Engineer: The target is the bacterial UPF0102 protein ACD_65C00206G0001.

Target sequence: MQNHGEKIAEKYLISLGYRILERNFRYKNWGEIDLICRYKNEFVFVEVRERNNLNFGRPEESVGREKFRKIARVARIYLSRNATDCDFRFEVVSIFNGKVYNLDTS

Starting minibinder: QITDRTYIKILNAVSEQIRIAKRKGNKEAKEALKSLQQKVFELLEKEAKGGKPLTIEEMEKELNKLANKYKDPEVKKALRKAIRKIMKLLRKAQ

Folding the sequences together gives this model.
């Protein structure tokens, strides 16, 4: 079930031409990806952040790494099932006060 | 300290290098970069002895070991370029 920030991010991404393929995709107890999209022949794995929180770069570094490891594992499963030659990337959508503040792309 | 955003940037940087190799039609570099991508996935999940993440130096060593397995100079050059981008992101995040 999507939270409020995820619904905002979804509407924003759709307005940019992204097609939503999965919402809250999980594999076993490995983790969850907030949104999986298709855009310009790429799979895009999206993490939604509802706050501008800098704590991820502080003493909680192992927590940030563990969250990413979970996302990466689930993304690898999704790719093994759905993509043989498709490119992919990861994005972060940051939400504050009901609005998208940035889309972190490579 | 390395955040999940840094890991995301690293994987996206490798994906960009793969796209570049595809546009240039360099199939051998493309496949080597895909191997690098899988290695990066593995290393980002890997724990050093004692359950801690690999150090930046350990990651660089492992990535360079992969690049050294290739004989073709153009393939090695593409891999080393990608590795330099990865290492720049890791060091900037410290």
């Amino acid at each position: 079930m999507q939270n409020h920030g995820e619904k905002i991010a979804e509407k924003y991404l759709i307005s940019l031409g992204y097609r939503i393929l999965e919402r809250n995709f999980r594999y076993k107890n490995w983790g969850e990806i907030d949104l999986i999209c298709r855009y310009k022949n790429e799979f895009v794995f999206v993490e939604v952040r509802e706050r501008n929180n800098l704590n991820f770069g502080r003493p909680e570094e192992s927590v940030g790494r563990e969250k990413f490891r979970k996302i990466a594992r689930v993304a690898r499963i999704y790719l093994s099932r759905n993509a043989t030659d498709c490119d992919f990337r990861f994005e972060v959508v940051s939400i504050f006060n009901g609005k998208v503040y940035n889309l972190d792309t490579s | 300290q390395i955040t999940d955003r840094t890991y995301i940037k690293i994987l996206n940087a490798v994906s960009e290098q793969i796209r570049i190799a595809k546009r240039k039609g360099n199939k051998e570099a493309k496949e080597a970069l895909k191997s690098l991508q899988q290695k990066v996935f593995e290393l980002l999940e890997k724990e050093a002895k004692g359950g801690k993440p690999l150090t930046i130096e350990e990651m660089e060593k492992e990535l360079n070991k992969l690049a050294n397995k290739y004989k073709d100079p153009e393939v090695k050059k593409a891999l080393r370029k990608a590795i330099r981008k990865i290492m720049k992101l890791l060091r900037k995040a410290q």

Analyst: All structures and binding changes here are computed, and none is confirmed by measurement.

Engineer: The first trial is L44->I, in the binder's second helix, where leucine rests against target F68. Is predicted binding stronger or weaker?

Analyst: Neither; about equal, so leucine stays. Isoleucine only grazes F68, while binder K9 picks up contact with target S106. A similarly sized hydrophobic residue seems tolerated.

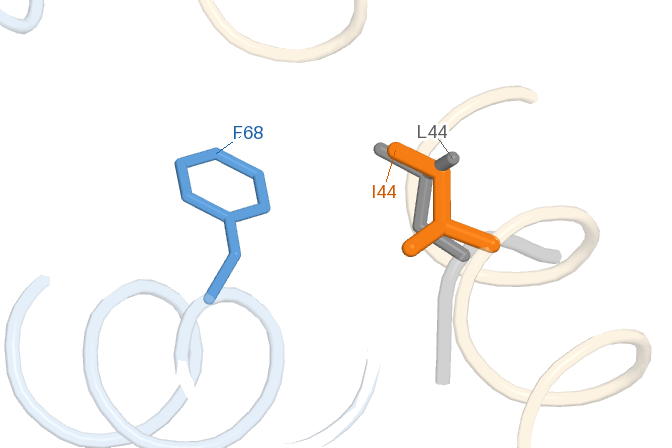
Binder L44->I beside target F68, with the old side chain gray, the new one orange and target residues blue. Here and below, any dashes link polar atoms that lie close in one sampled model; the text goes by what most predictions agree on, which may be fewer bonds.

Engineer: In the first helix, binder N12 lies against target R89 and F90 and hydrogen-bonds to F90's backbone. Is N12->M predicted to be deleterious?

Analyst: Yes, severely, and it is dropped. No reliable bound arrangement emerges. Methionine lacks asparagine's amide, which probably anchors the helix to this target strand.

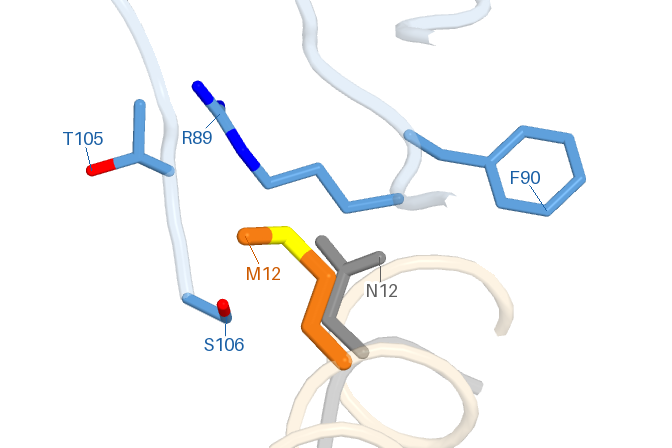
Binder N12->M near target R89 and F90, with the variant overlaid on the earlier pose.

Engineer: Binder E45 forms a salt bridge with target R76, contacts R73 and has a backbone hydrogen bond with R69. Tell me plainly whether E45->S helps or harms.

Analyst: It harms predicted binding, and the model cannot place the binder with confidence. Short, neutral serine presumably serves this cluster of arginines poorly, so glutamate stays.

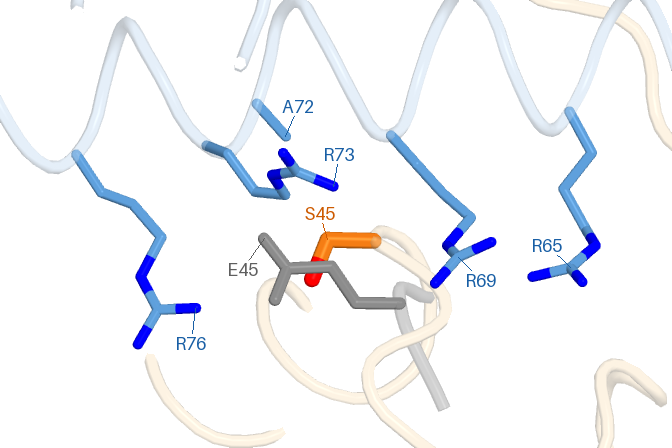
Binder E45->S near target R69, R73 and R76, with the variant overlaid on the earlier pose.

Engineer: Binder I2, in the opening loop, has no consistent target contact, while Y7 leans on target R65 and F68. Do I2->V and Y7->H together make binding stronger or weaker?

Analyst: Weaker in the prediction, with an uncertain pose, and both are discarded. Histidine's smaller, more polar ring may cover those residues less well, though the two mutations cannot be separated.

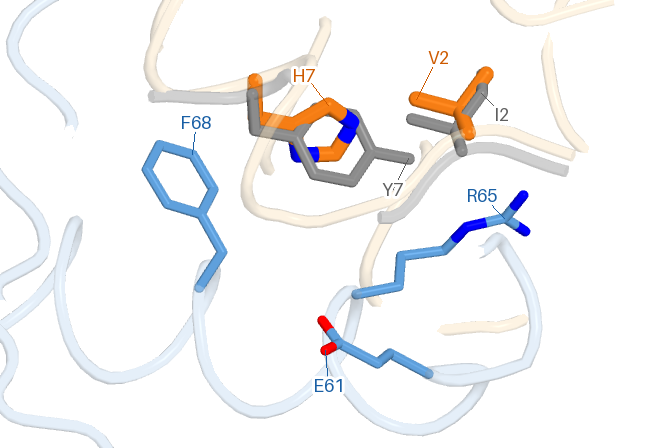
Binder Y7->H and I2->V, with target E61, R65 and F68.

Engineer: Binder P53, in a loop, touches target R65. Is P53->E deleterious?

Analyst: No, it is predicted to be neutral, and proline remains. The glutamate finds no lasting partner, while binder Q38 gains a hydrogen bond to target R76. The proline contact looks dispensable.

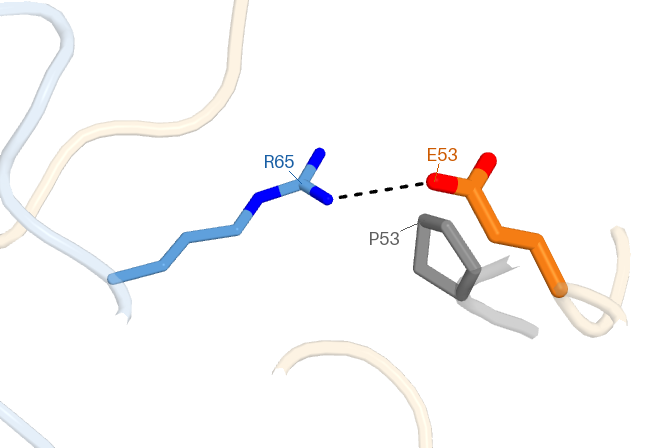
Binder P53->E near target R65, with the old binder overlaid on the new pose.

Engineer: In the first helix, binder R5 just brushes target D104, and I18 brushes D87. Does R5->E with I18->L help or harm?

Analyst: The pair harms predicted binding and is not kept. There is no dependable pose. Glutamate near target D104 could be repelled, but I18->L may also contribute.

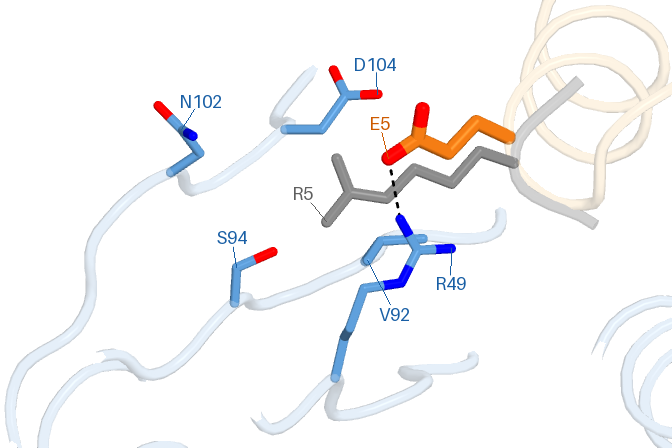
Binder R5->E, with target R49, V92 and D104.

Engineer: The binder's E42, in the second helix, hardly reaches target R76. Is binding stronger or weaker with E42->D?

Analyst: Stronger, as modelled, making this the best design so far. Aspartate forms a salt bridge with R76, and binder Q38 hydrogen-bonds to the same arginine. The charge is unchanged, so the shorter side chain probably positions it better.

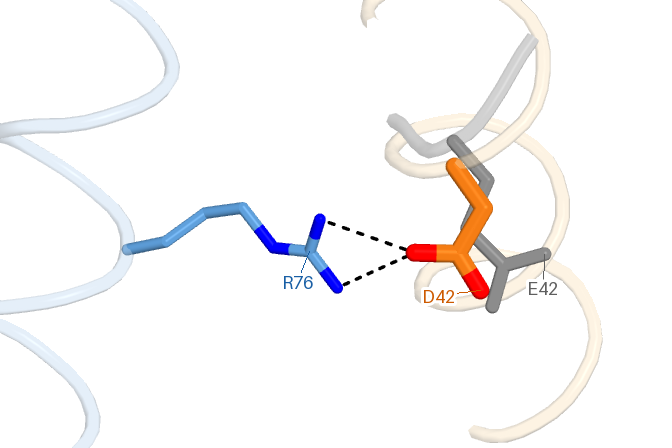
Binder E42->D beside target R76.

Engineer: On that design, binder R5 forms salt bridges with target E61 and D104, and binder A48 contacts target R69. Is R5->Y with A48->G deleterious?

Analyst: No, it is predicted to be advantageous, and both carry forward. Tyrosine hydrogen-bonds to target R49 and lies against R49 and V92. Glycine loses steady contact, while binder E45 gains a backbone hydrogen bond with R69. A ring with a hydroxyl plausibly suits that mixed polar and greasy surface, but neither mutation can be credited alone.

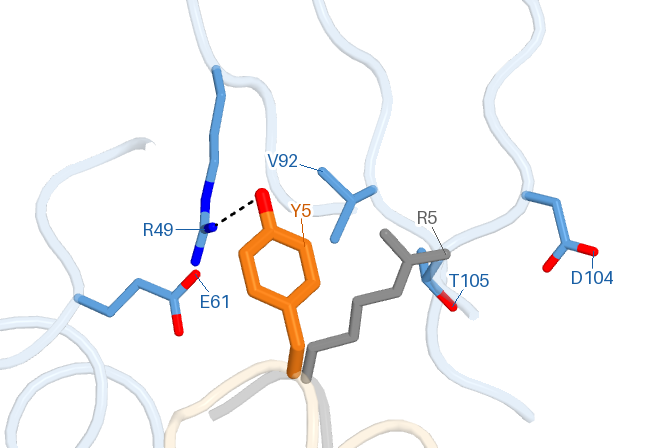
Binder R5->Y, with target R49, E61, V92 and D104.

Engineer: Binder R19, in the first helix, presses against the target's E42 and forms a salt bridge with it. Does R19->K help or harm?

Analyst: It helps in the prediction and joins the best design so far. Lysine keeps the salt bridge without the additional packing. The contacts do not explain the gain.

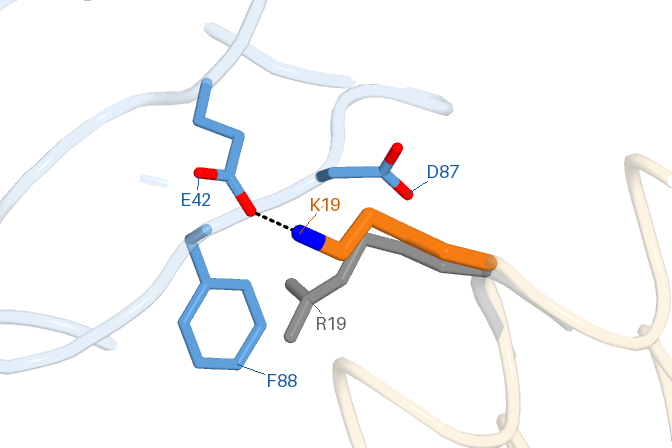
Binder R19->K, with target E42, D87 and F88.

Engineer: Binder L11, also in the first helix, sits against target F68 and F90. Stronger or weaker with L11->Q?

Analyst: Predicted binding is much weaker, so leucine stays. Glutamine still touches both rings, but binder Y5 loses its hydrogen bond to target R51 and its contact with G57. Burying a polar amide against two phenylalanines is probably costly.

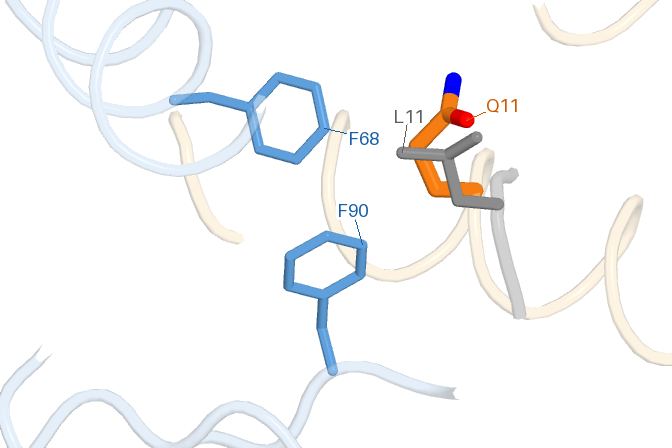
Binder L11->Q beside target F68 and F90.

Engineer: Binder L44 now contacts target F68 and has a backbone hydrogen bond with R69. Is L44->G deleterious?

Analyst: Yes, it is computed to be deleterious and is set aside. The backbone bond survives, but the F68 contact goes, as does the salt bridge from binder D4 to target R49. Glycine likely leaves a gap that leucine or isoleucine fills, and it may loosen the helix.

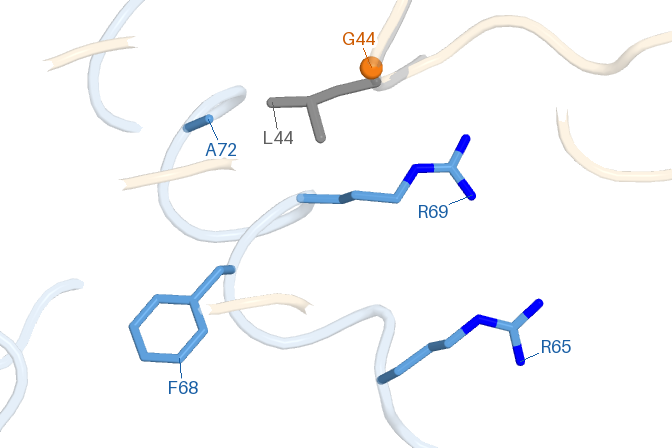
Binder L44->G, with target F68, R69 and A72.

Engineer: Binder Q38 has side-chain and backbone hydrogen bonds with target R76, while M59, in the third helix, has no regular target contact. Does Q38->N with M59->L help or harm?

Analyst: It harms modelled binding, and neither is retained. Asparagine scarcely touches R76, L59 stays off the interface, and binder E45 loses a salt bridge to target R69. The shorter amide may lack reach, though an effect of M59->L cannot be excluded.

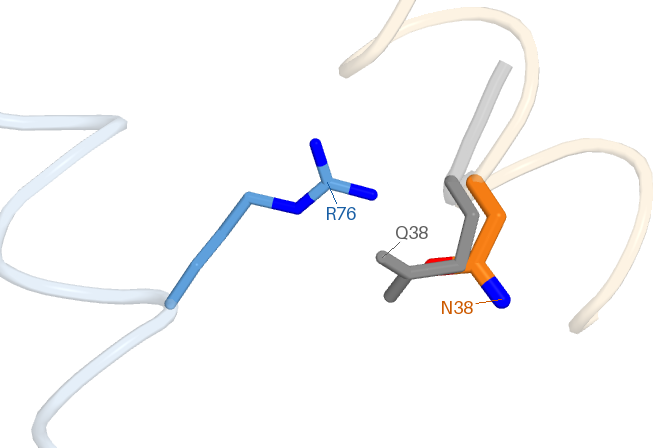
Binder Q38->N beside target R76.

Engineer: Binder T3, in the opening loop, skims target G57 and G64, and L44 still meets F68 and R69. Stronger or weaker with T3->S and L44->I?

Analyst: Neither; the prediction is about equal, and the best design so far stands. Serine makes no steady contact, while isoleucine nestles against F68 and R69. Binder E45 and K49 also gain packing with R69. This again suggests that either hydrophobic side chain serves at position 44.

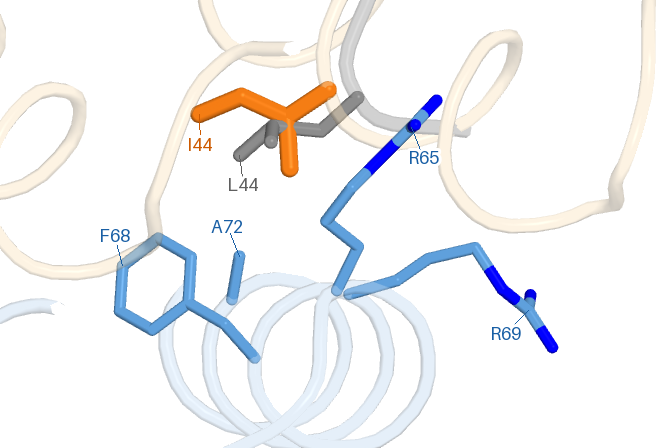
Binder L44->I, with target R65, F68 and R69.

Engineer: Binder N12 still contacts target R89 and F90 and bonds to F90's backbone. Is N12->D deleterious?

Analyst: Yes, the predicted loss is large, with no trustworthy pose, so asparagine stays. Aspartate has nearly the same shape but, like methionine, lacks the amide's hydrogen-bond donor. Both results suggest that this donor matters.

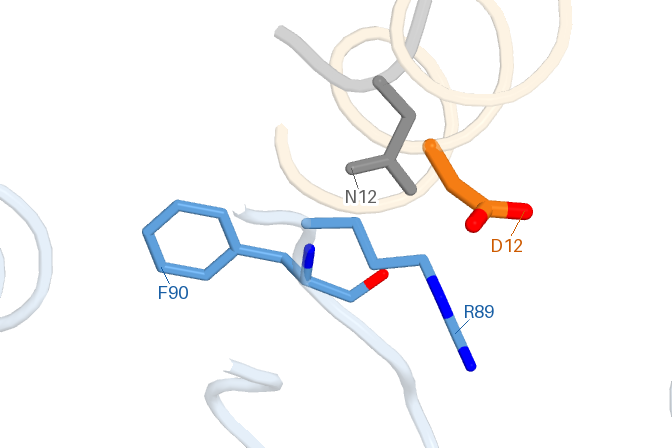
Binder N12->D near target R89 and F90.

Engineer: In the second helix, binder Q37 rests on target F88, and Q38 hydrogen-bonds to R76. Does Q37->M with Q38->R help or harm?

Analyst: It harms predicted binding, and both glutamines remain. Methionine only brushes target A72, and the new arginine puts positive charge against R76. The binder shifts, with its Y5 trading hydrogen bonds to target R49 and R51 for one to S94. Repulsion and the lost F88 contact could both contribute.

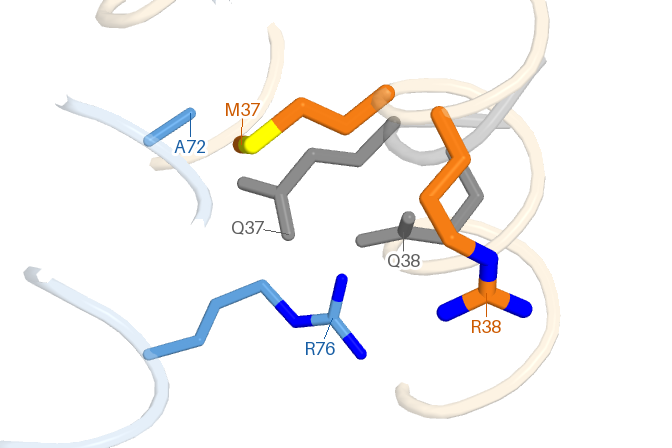
Binder Q38->R and Q37->M near target A72 and R76, with the old binder overlaid on the new pose.

Engineer: Binder Q1, at the tip of the chain, has no persistent target contact. Stronger or weaker with Q1->A?

Analyst: Neither; about equal in the model, so glutamine stays. Alanine finds no steady partner either, which probably explains the indifference.

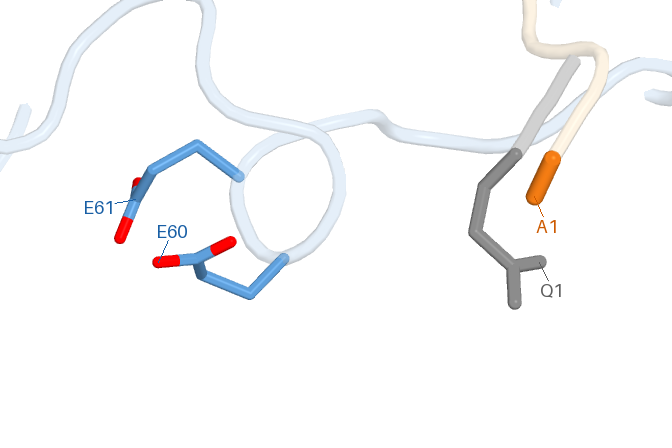
Binder Q1->A, with target E60 and E61.

Engineer: Which design comes out best overall?

Analyst: The one carrying R5->Y, R19->K, E42->D and A48->G. It is predicted to bind far better than the starting design, with a confidently modelled interface.

Its sequence: QITDYTYIKILNAVSEQIKIAKRKGNKEAKEALKSLQQKVFDLLEKEGKGGKPLTIEEMEKELNKLANKYKDPEVKKALRKAIRKIMKLLRKAQ

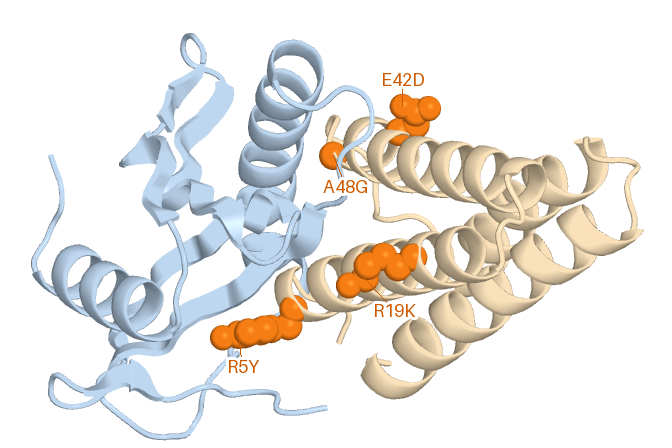
The whole final complex, with the target pale blue, the binder pale orange and side chains that differ from the start as orange spheres.

Engineer: What does this target want from a binder?

Analyst: The predictions favor hydrophobic cover for target F68 and F90, supplied by binder I8, L11, F41 and L44, with Y7 alongside. Next to that patch, binder N12 and S15 hydrogen-bond to the backbones of target F90 and F88. Binder Y5, which arrived together with G48, lies over target V92 and bonds to R49 and R51.

Around this core, they favor complementary charges. Binder D42 and E45 face target R69, R73 and R76, helped by neutral Q38, and binder D4 pairs with target R49. Binder lysines 19, 22, 30 and 34 meet the target's E42, D87 and D85.

They argue most strongly against replacing the amide at binder position 12 or making position 11 polar. They also disfavor glycine at 44, losing the acid at 45 and, on evidence from paired mutations only, a shorter or positive side chain at 38. Binder positions 1, 3 and 53 appear more forgiving.